# Side-chain swaps in a minibinder against a Steinernema Skp1-related protein

A site that mixes hydrocarbon with charge poses a chemical problem: a binder must cover the nonpolar surface while leaving the charged groups either water or a partner. The target, a Skp1-related protein from Steinernema, presented such a site to a 78-residue minibinder. All structures and changes in binding described here were computed, not measured.

Target sequence: MTTFRLQSKDGELVEISSEALQQSITLRTMIEGTDLESGDTPIPLDNLDGATIRKVVEWCEKHKKDAEPQPEPSEPGPKPAQPPFDMTPWDRQFLGVDAISIPEMATLIQAANYLDIPLLYKYCCKRIFLDYIKDRSVEQLRAVFEPREESAPPNN

Starting binder: GEEEIERIEELLERIEEWIEETEEEVSEEKIERLKEILEVFRELAEEAKAGRLSREQIRILHVLAQAFANFFDEFLEN

Predicted structure:
Amino acid sequence: MTTFRLQSKDGELVEISSEALQQSITLRTMIEGTDLESGDTPIPLDNLDGATIRKVVEWCEKHKKDAEPQPEPSEPGPKPAQPPFDMTPWDRQFLGVDAISIPEMATLIQAANYLDIPLLYKYCCKRIFLDYIKDRSVEQLRAVFEPREESAPPNN
Amino acid sequence: GEEEIERIEELLERIEEWIEETEEEVSEEKIERLKEILEVFRELAEEAKAGRLSREQIRILHVLAQAFANFFDEFLEN
Repeated sequence: MTTFRLQSKDGELVEISSEALQQSITLRTMIEGTDLESGDTPIPLDNLDGATIRKVVEWCEKHKKDAEPQPEPSEPGPKPAQPPFDMTPWDRQFLGVDAISIPEMATLIQAANYLDIPLLYKYCCKRIFLDYIKDRSVEQLRAVFEPREESAPPNN
Repeated sequence: GEEEIERIEELLERIEEWIEETEEEVSEEKIERLKEILEVFRELAEEAKAGRLSREQIRILHVLAQAFANFFDEFLEN
């Protein structure tokens, strides 16, 4: 199995399989555009900490059998023909409010954008939409921006 | 920063345009709901411009706006 090493801004090395790496258009393009070989030189990710890279890699390894993404022209928006999108049970737990806080989710979304991992980005946005926007009152939405209670995220 | 606030505002303008494009094709209740949510985001964006939101709060506002925009069509389903 071919693997690559990603290096965080704090110097941590995180391995990713060649198959999982394909979920990132940015990493795929880097490898295609250079003479990088697996395991030789780490790929520096100077704006990501090790914890974030580990979260990204765990997701990509779980999803490594998914279709490889294509670069999207990309304005999100109302289009009648958009396909339905459901999260797997694993993804609901992996990205749920019990596993990741909203500030941590913001960091993960930024990483998914930086690494151009379209499916991860969309899963993160869906999790946020379901947890904080869909079926929530205006008061519940505003409460996200009030001083945080230690014991609870916004209620279901 | 200021650049992130500008991206938030661009998303909100786009969402407003989408609401206008669908207004005659969707129930009045759903349009009112969408407009209420958009108004909350606009108020928070004004707070951010006034320097009354922390950097973390601006990041959170940004991801909420992205989620709203990316799943706007789920508000349109009956």

The binder's third helix lay across a nonpolar patch that included the target's Ile128, Phe129, Ile133 and Phe145, while its second helix ran past Val138, Leu141 and Arg142. Each variant was compared with the baseline, the best design up to that point.

## L64E

The binder's Leu64, in the third helix, packed against the target's Ile128, Tyr132, Ile133 and Phe145. In a word, the predicted effect of L64E was neutral. Glutamate still reached Ile128 and Phe145, and the binder's Glu4 gained a hydrogen bond to the target's Gln110. The glutamate's methylene groups may have replaced enough of the leucine to make its charge tolerable.

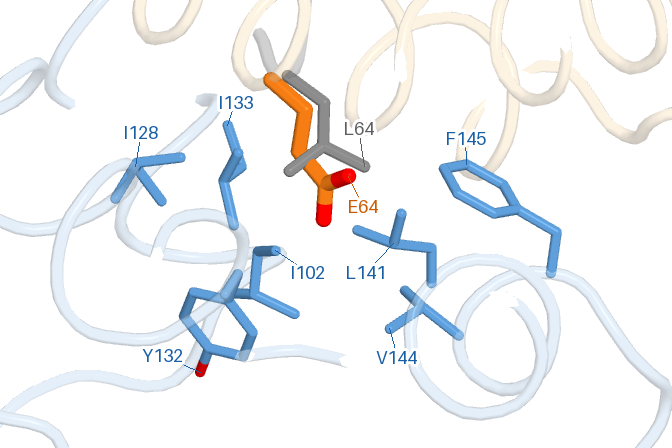
L64E beside the target's Ile128, Tyr132, Ile133 and Phe145, with the old side chain gray, the new one orange and target residues blue. In every panel, a dashed line is a polar contact in that particular model; a bond that most other predictions lack is treated as absent in the text.

## F41V/F68N

The binder's Phe41, in the second helix, rested on the target's Leu141, and Phe68, in the third, grazed Ile133. The predicted outcome of F41V/F68N for target engagement was a large loss. Val41 made no lasting contact, and Asn68 only brushed Phe129 and Ile133. Removing both rings may have undermined the packing between the binder's helices, although neither swap could be blamed individually.

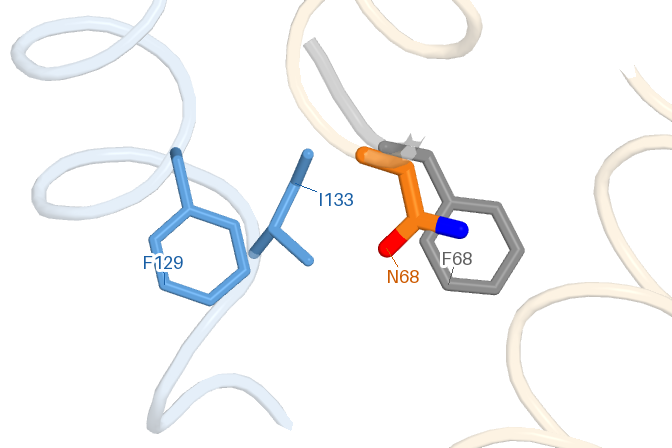
F68N near the target's Phe129 and Ile133.

## W18R/L64M

The binder's Trp18, in the first helix, lay on the target's Gly77 and Pro78, while Leu64 occupied the nonpolar patch. Given W18R/L64M, the variant was expected to bind about as well as the baseline. Arg18 had no stable partner, whereas Met64 kept the leucine's contacts and added the target's Ile102. The swaps may have offset each other, or both may have mattered little.

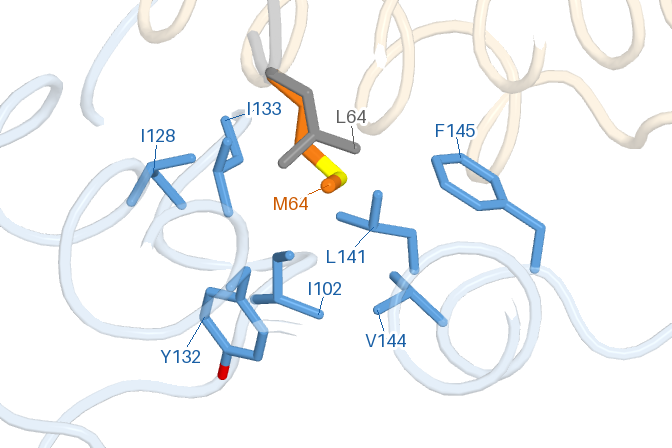
L64M among the target's Ile102, Ile128, Tyr132, Ile133 and Phe145.

## L64A

This swap shortened the binder's Leu64, which spanned the target's Ile128, Tyr132, Ile133 and Phe145, to a methyl group. In the model, L64A appeared to leave the binder worse at binding. Alanine touched only Phe145. Since glutamate had been tolerated, the position probably depended more on reach than on strict hydrophobicity.

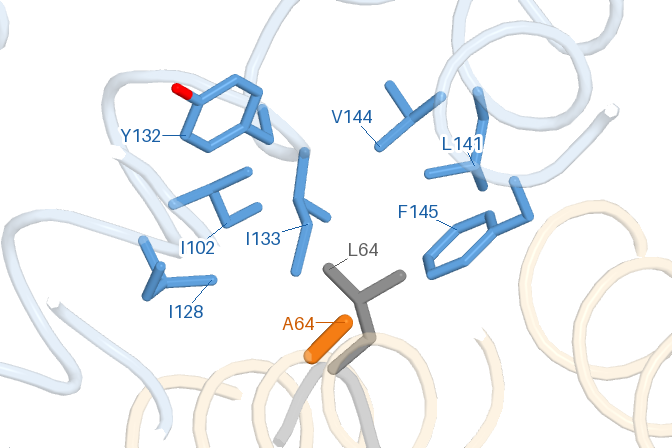
L64A with the target's Ile128, Tyr132, Ile133 and Phe145.

## F71M

The binder's Phe71, late in the third helix, packed against the target's Phe85, Cys125, Lys126 and Phe129. Introduced into the baseline, F71M roughly preserved predicted binding. Methionine kept these partners apart from Phe85, suggesting that a flexible nonpolar chain could substitute for the ring.

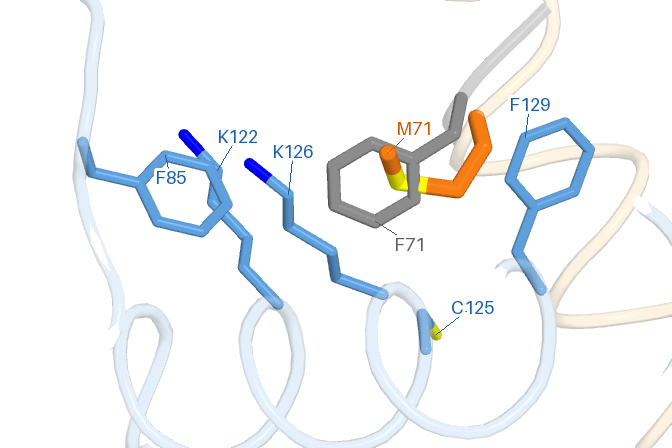
F71M beside the target's Phe85, Cys125, Lys126 and Phe129.

## F71P

Proline was next placed at binder position 71, where the ring had covered the target's Cys125, Phe129 and their neighbours. The prediction for F71P, put briefly, was worse. Pro71 merely skimmed the target's Ala81 and Gln82, and the binder's Phe72 took up contact with Phe85 and Lys126. Lacking an amide hydrogen, proline probably distorted the helix as well as vacating the site.

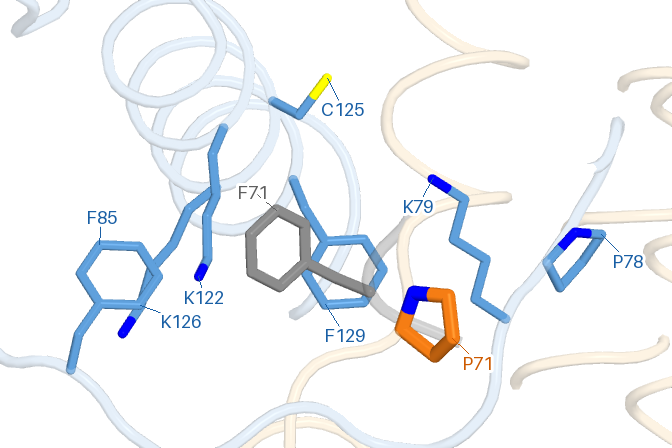
F71P with the target's Phe85, Cys125, Lys126 and Phe129.

## V63R

The binder's Val63, in the third helix, sat against the target's Ala106 and Ile109. The computed outcome of V63R was essentially no change in binding. Arginine kept both contacts, presumably through its aliphatic stem, with its charge left in water.

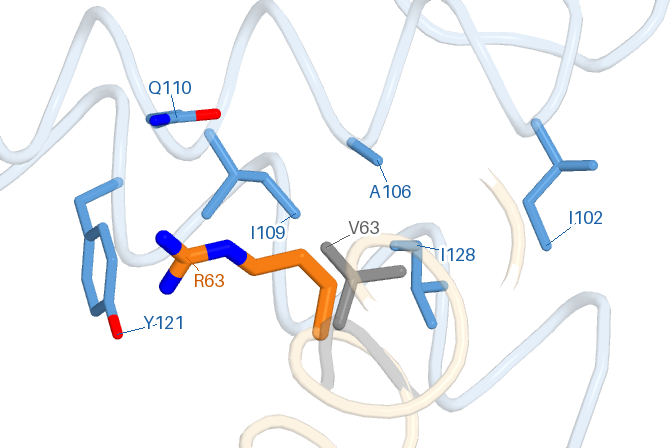
V63R near the target's Ala106 and Ile109.

## I31L

The binder's Ile31, in the second helix, had no persistent contact with the target. With I31L, the variant was expected to match the baseline in binding. Leucine likewise stayed clear of the interface, so this conservative swap probably had little to alter.

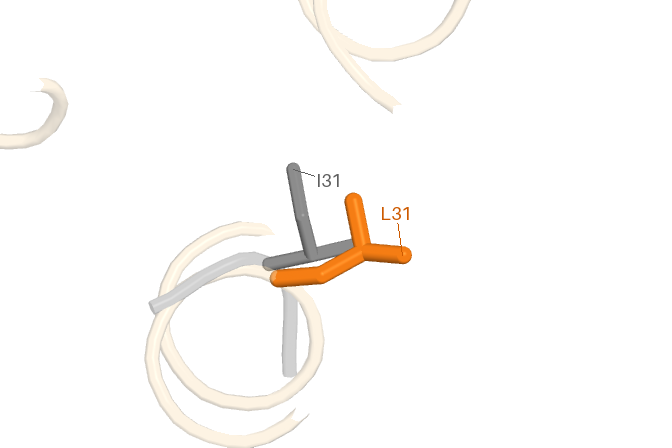
I31L, with no target residue close enough to be drawn.

## E43N/E74R

The binder's Glu43, in the second helix, formed a salt bridge with the target's Arg142; Glu74, in the third, paired with Lys126 and lay against Phe129. In the model, E43N/E74R appeared to weaken binding. Asn43 lost its hold on the target, and Arg74, though still on Phe129, placed a positive charge beside Lys126. Poorer charge complementarity was the likely cause, but each swap's share was unresolved.

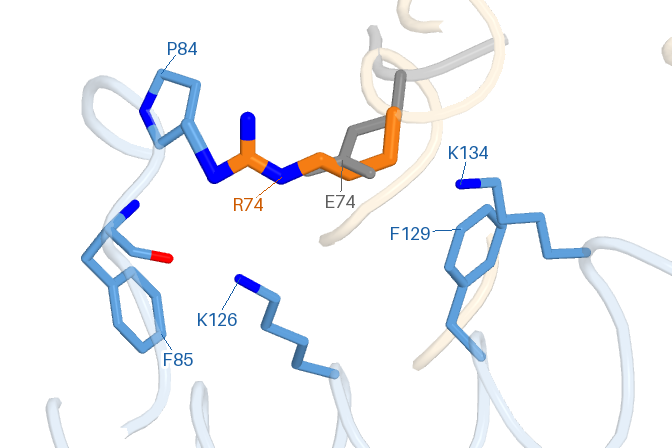
E74R beside the target's Lys126 and Phe129.

## Q57K

The binder's Gln57, early in the third helix, hydrogen-bonded to the backbone of the target's Phe145. Built into the baseline, Q57K left predicted binding about the same. Lysine retained the bond and also lay against Phe145, suggesting that another long hydrogen-bond donor would serve.

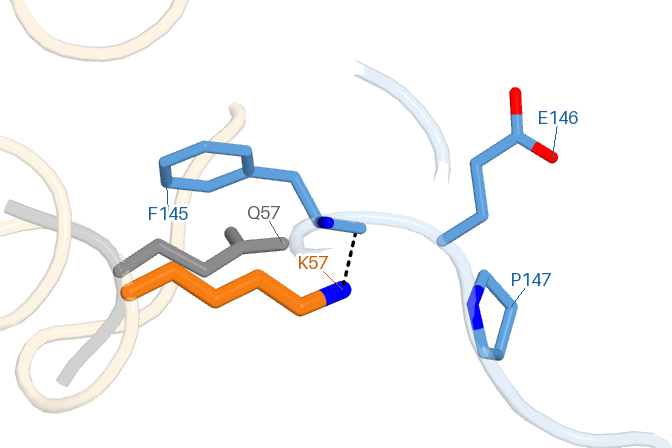
Q57K near the target's Phe145, Glu146 and Pro147.

## I37L

The binder's Ile37, in the second helix, only grazed the target's Leu141. In a word, the prediction for I37L was better. Leucine lightly touched Ile133, Val138 and Leu141, while the binder's Val63 gained Ile128 and Gln66 lost its hydrogen bond to Tyr121. These modest changes did not clearly explain the gain, though leucine's greater helix propensity may have helped. I37L was carried forward as the new baseline.

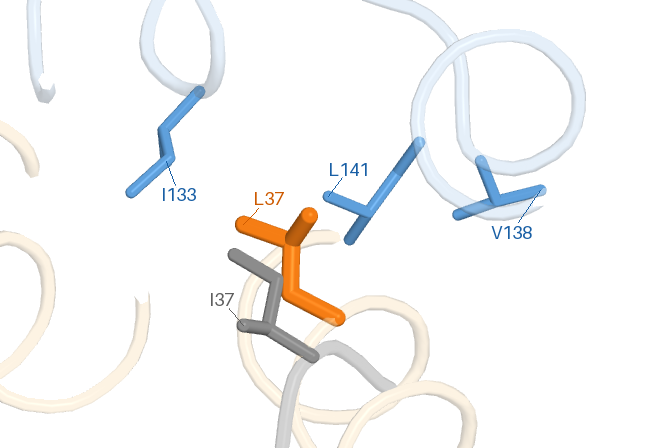
I37L with the target's Ile133, Val138 and Leu141.

## Q66M

The binder's Gln66, in the third helix, now made only glancing contact with the target's Ile109, Asn113 and Tyr121. The modelled outcome of Q66M for target engagement was a loss. Methionine packed against Tyr121, so the contacts offered no evident explanation; this edge of the site may prefer a polar group.

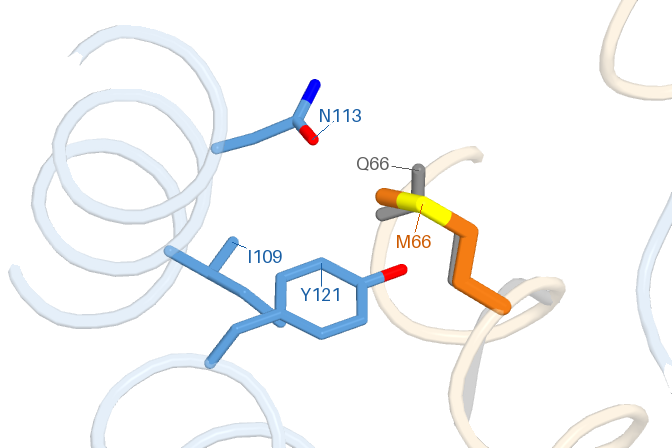
Q66M near the target's Ile109, Asn113 and Tyr121.

## F71I

The binder's Phe71 still lay against the target's Phe85, Cys125, Lys126 and Phe129. Given F71I, the variant was expected to fall far short of the baseline in binding. Isoleucine kept only Lys126 and Phe129, and the binder's Phe41, Val63 and Glu74 lost packing elsewhere. Unlike methionine, this shorter, β-branched side chain missed Cys125, suggesting that shape mattered as well as nonpolar character.

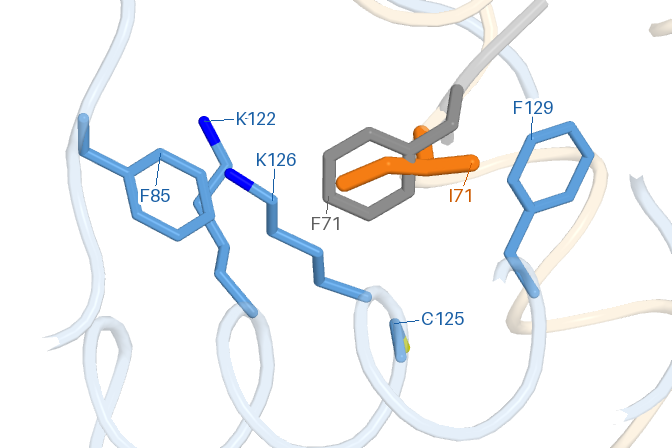
F71I beside the target's Phe85, Cys125, Lys126 and Phe129.

## L64M/F75E

In this baseline, the binder's Leu64 touched the target's Ile102, Tyr132, Ile133 and Phe145, and Phe75, at the end of the third helix, rested on Phe129. In the model, L64M/F75E appeared to make the binder better at binding. Met64 added Ile128. The binder's Glu75 stayed on Phe129, formed salt bridges with Lys126 and Lys134, and made a backbone hydrogen bond with Lys134. Pairing with these lysines plausibly helped, but neither swap was tested alone. Both joined I37L in the baseline.

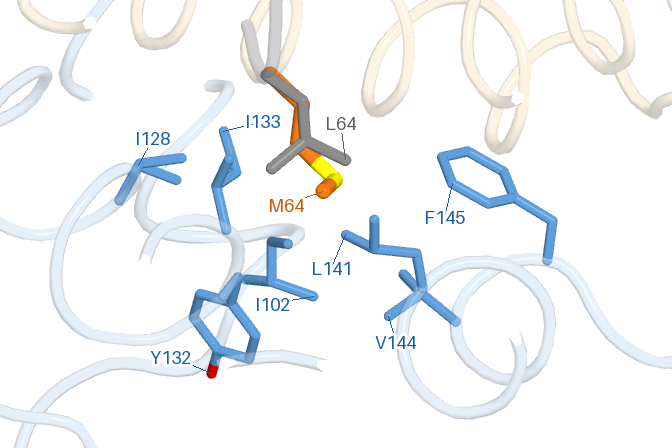
L64M within the target patch formed by Ile102, Ile128, Tyr132, Ile133 and Phe145.

## V40N/Q57E

The binder's Val40, in the second helix, packed against the target's Val138 and Leu141, while Gln57 lay on Phe145 and hydrogen-bonded to the backbones of Phe145 and Pro147. Engineered into the baseline, V40N/Q57E loosened predicted binding. Asn40 kept the packing and bonded to the backbone of Arg136, but Glu57, unable to donate to carbonyls, retained only its packing. The binder also shifted, and its Arg33 lost hydrogen bonds to the target backbone. These lost bonds may explain the result, though either swap could have been responsible.

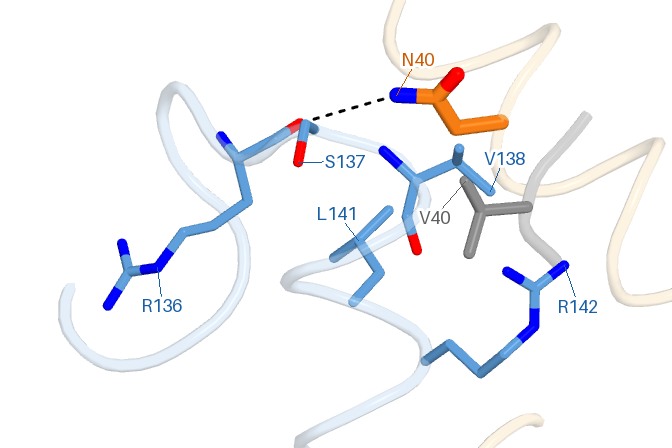
V40N near the target's Arg136, Val138 and Leu141.

## E43Q/L53Y

The binder's Glu43 paired with the target's Arg142, and Leu53, in the loop before the third helix, brushed Phe145, Arg148 and Glu149. The predicted effect of E43Q/L53Y, in a word, was worse. Gln43 reduced the salt bridge to a hydrogen bond, and Tyr53 settled on Phe145. The binder's Glu47 lost its salt bridge to Arg148, and Arg52 and Ser54 released Glu149. The lost charge, a loop displaced by tyrosine, or both may have been the cause.

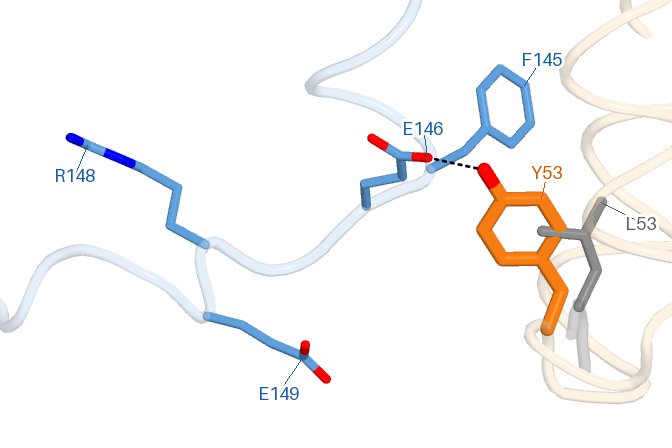
L53Y beside the target's Phe145, Arg148 and Glu149.

## What the target wants from a binder

The best design overall carried I37L/L64M/F75E. It had a confidently modelled interface and was predicted to bind better than the starting binder.

Final binder: GEEEIERIEELLERIEEWIEETEEEVSEEKIERLKELLEVFRELAEEAKAGRLSREQIRILHVMAQAFANFFDEELEN

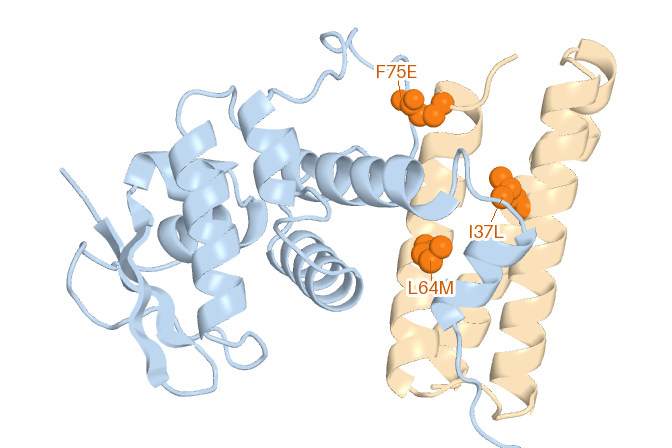
The final complex, with the target pale blue, the binder pale orange and the side chains that differ from the start as orange spheres.

The predictions favored a largely nonpolar third-helix face, with binder residues Ile60, Leu61, Met64, Ala67 and Phe71 covering the target from Phe145 to Phe129. Position 64 needed reach, supplied by leucine, methionine or even glutamate, but not alanine. Position 71 accepted phenylalanine or methionine, but not proline or isoleucine. On the second helix, leucine was preferred to isoleucine at 37, and removing Phe41 together with the third helix's Phe68 was costly.

Around this core, the predictions favored glutamates at binder positions 43, 74 and 75, facing the target's basic side chains, and a hydrogen-bond donor at 57, although the support came largely from paired swaps. Positions 31 and 63 tolerated the changes tried. The models argued against methionine at 66 and, more tentatively, against tyrosine at 53 or a positive charge beside the target's Lys126.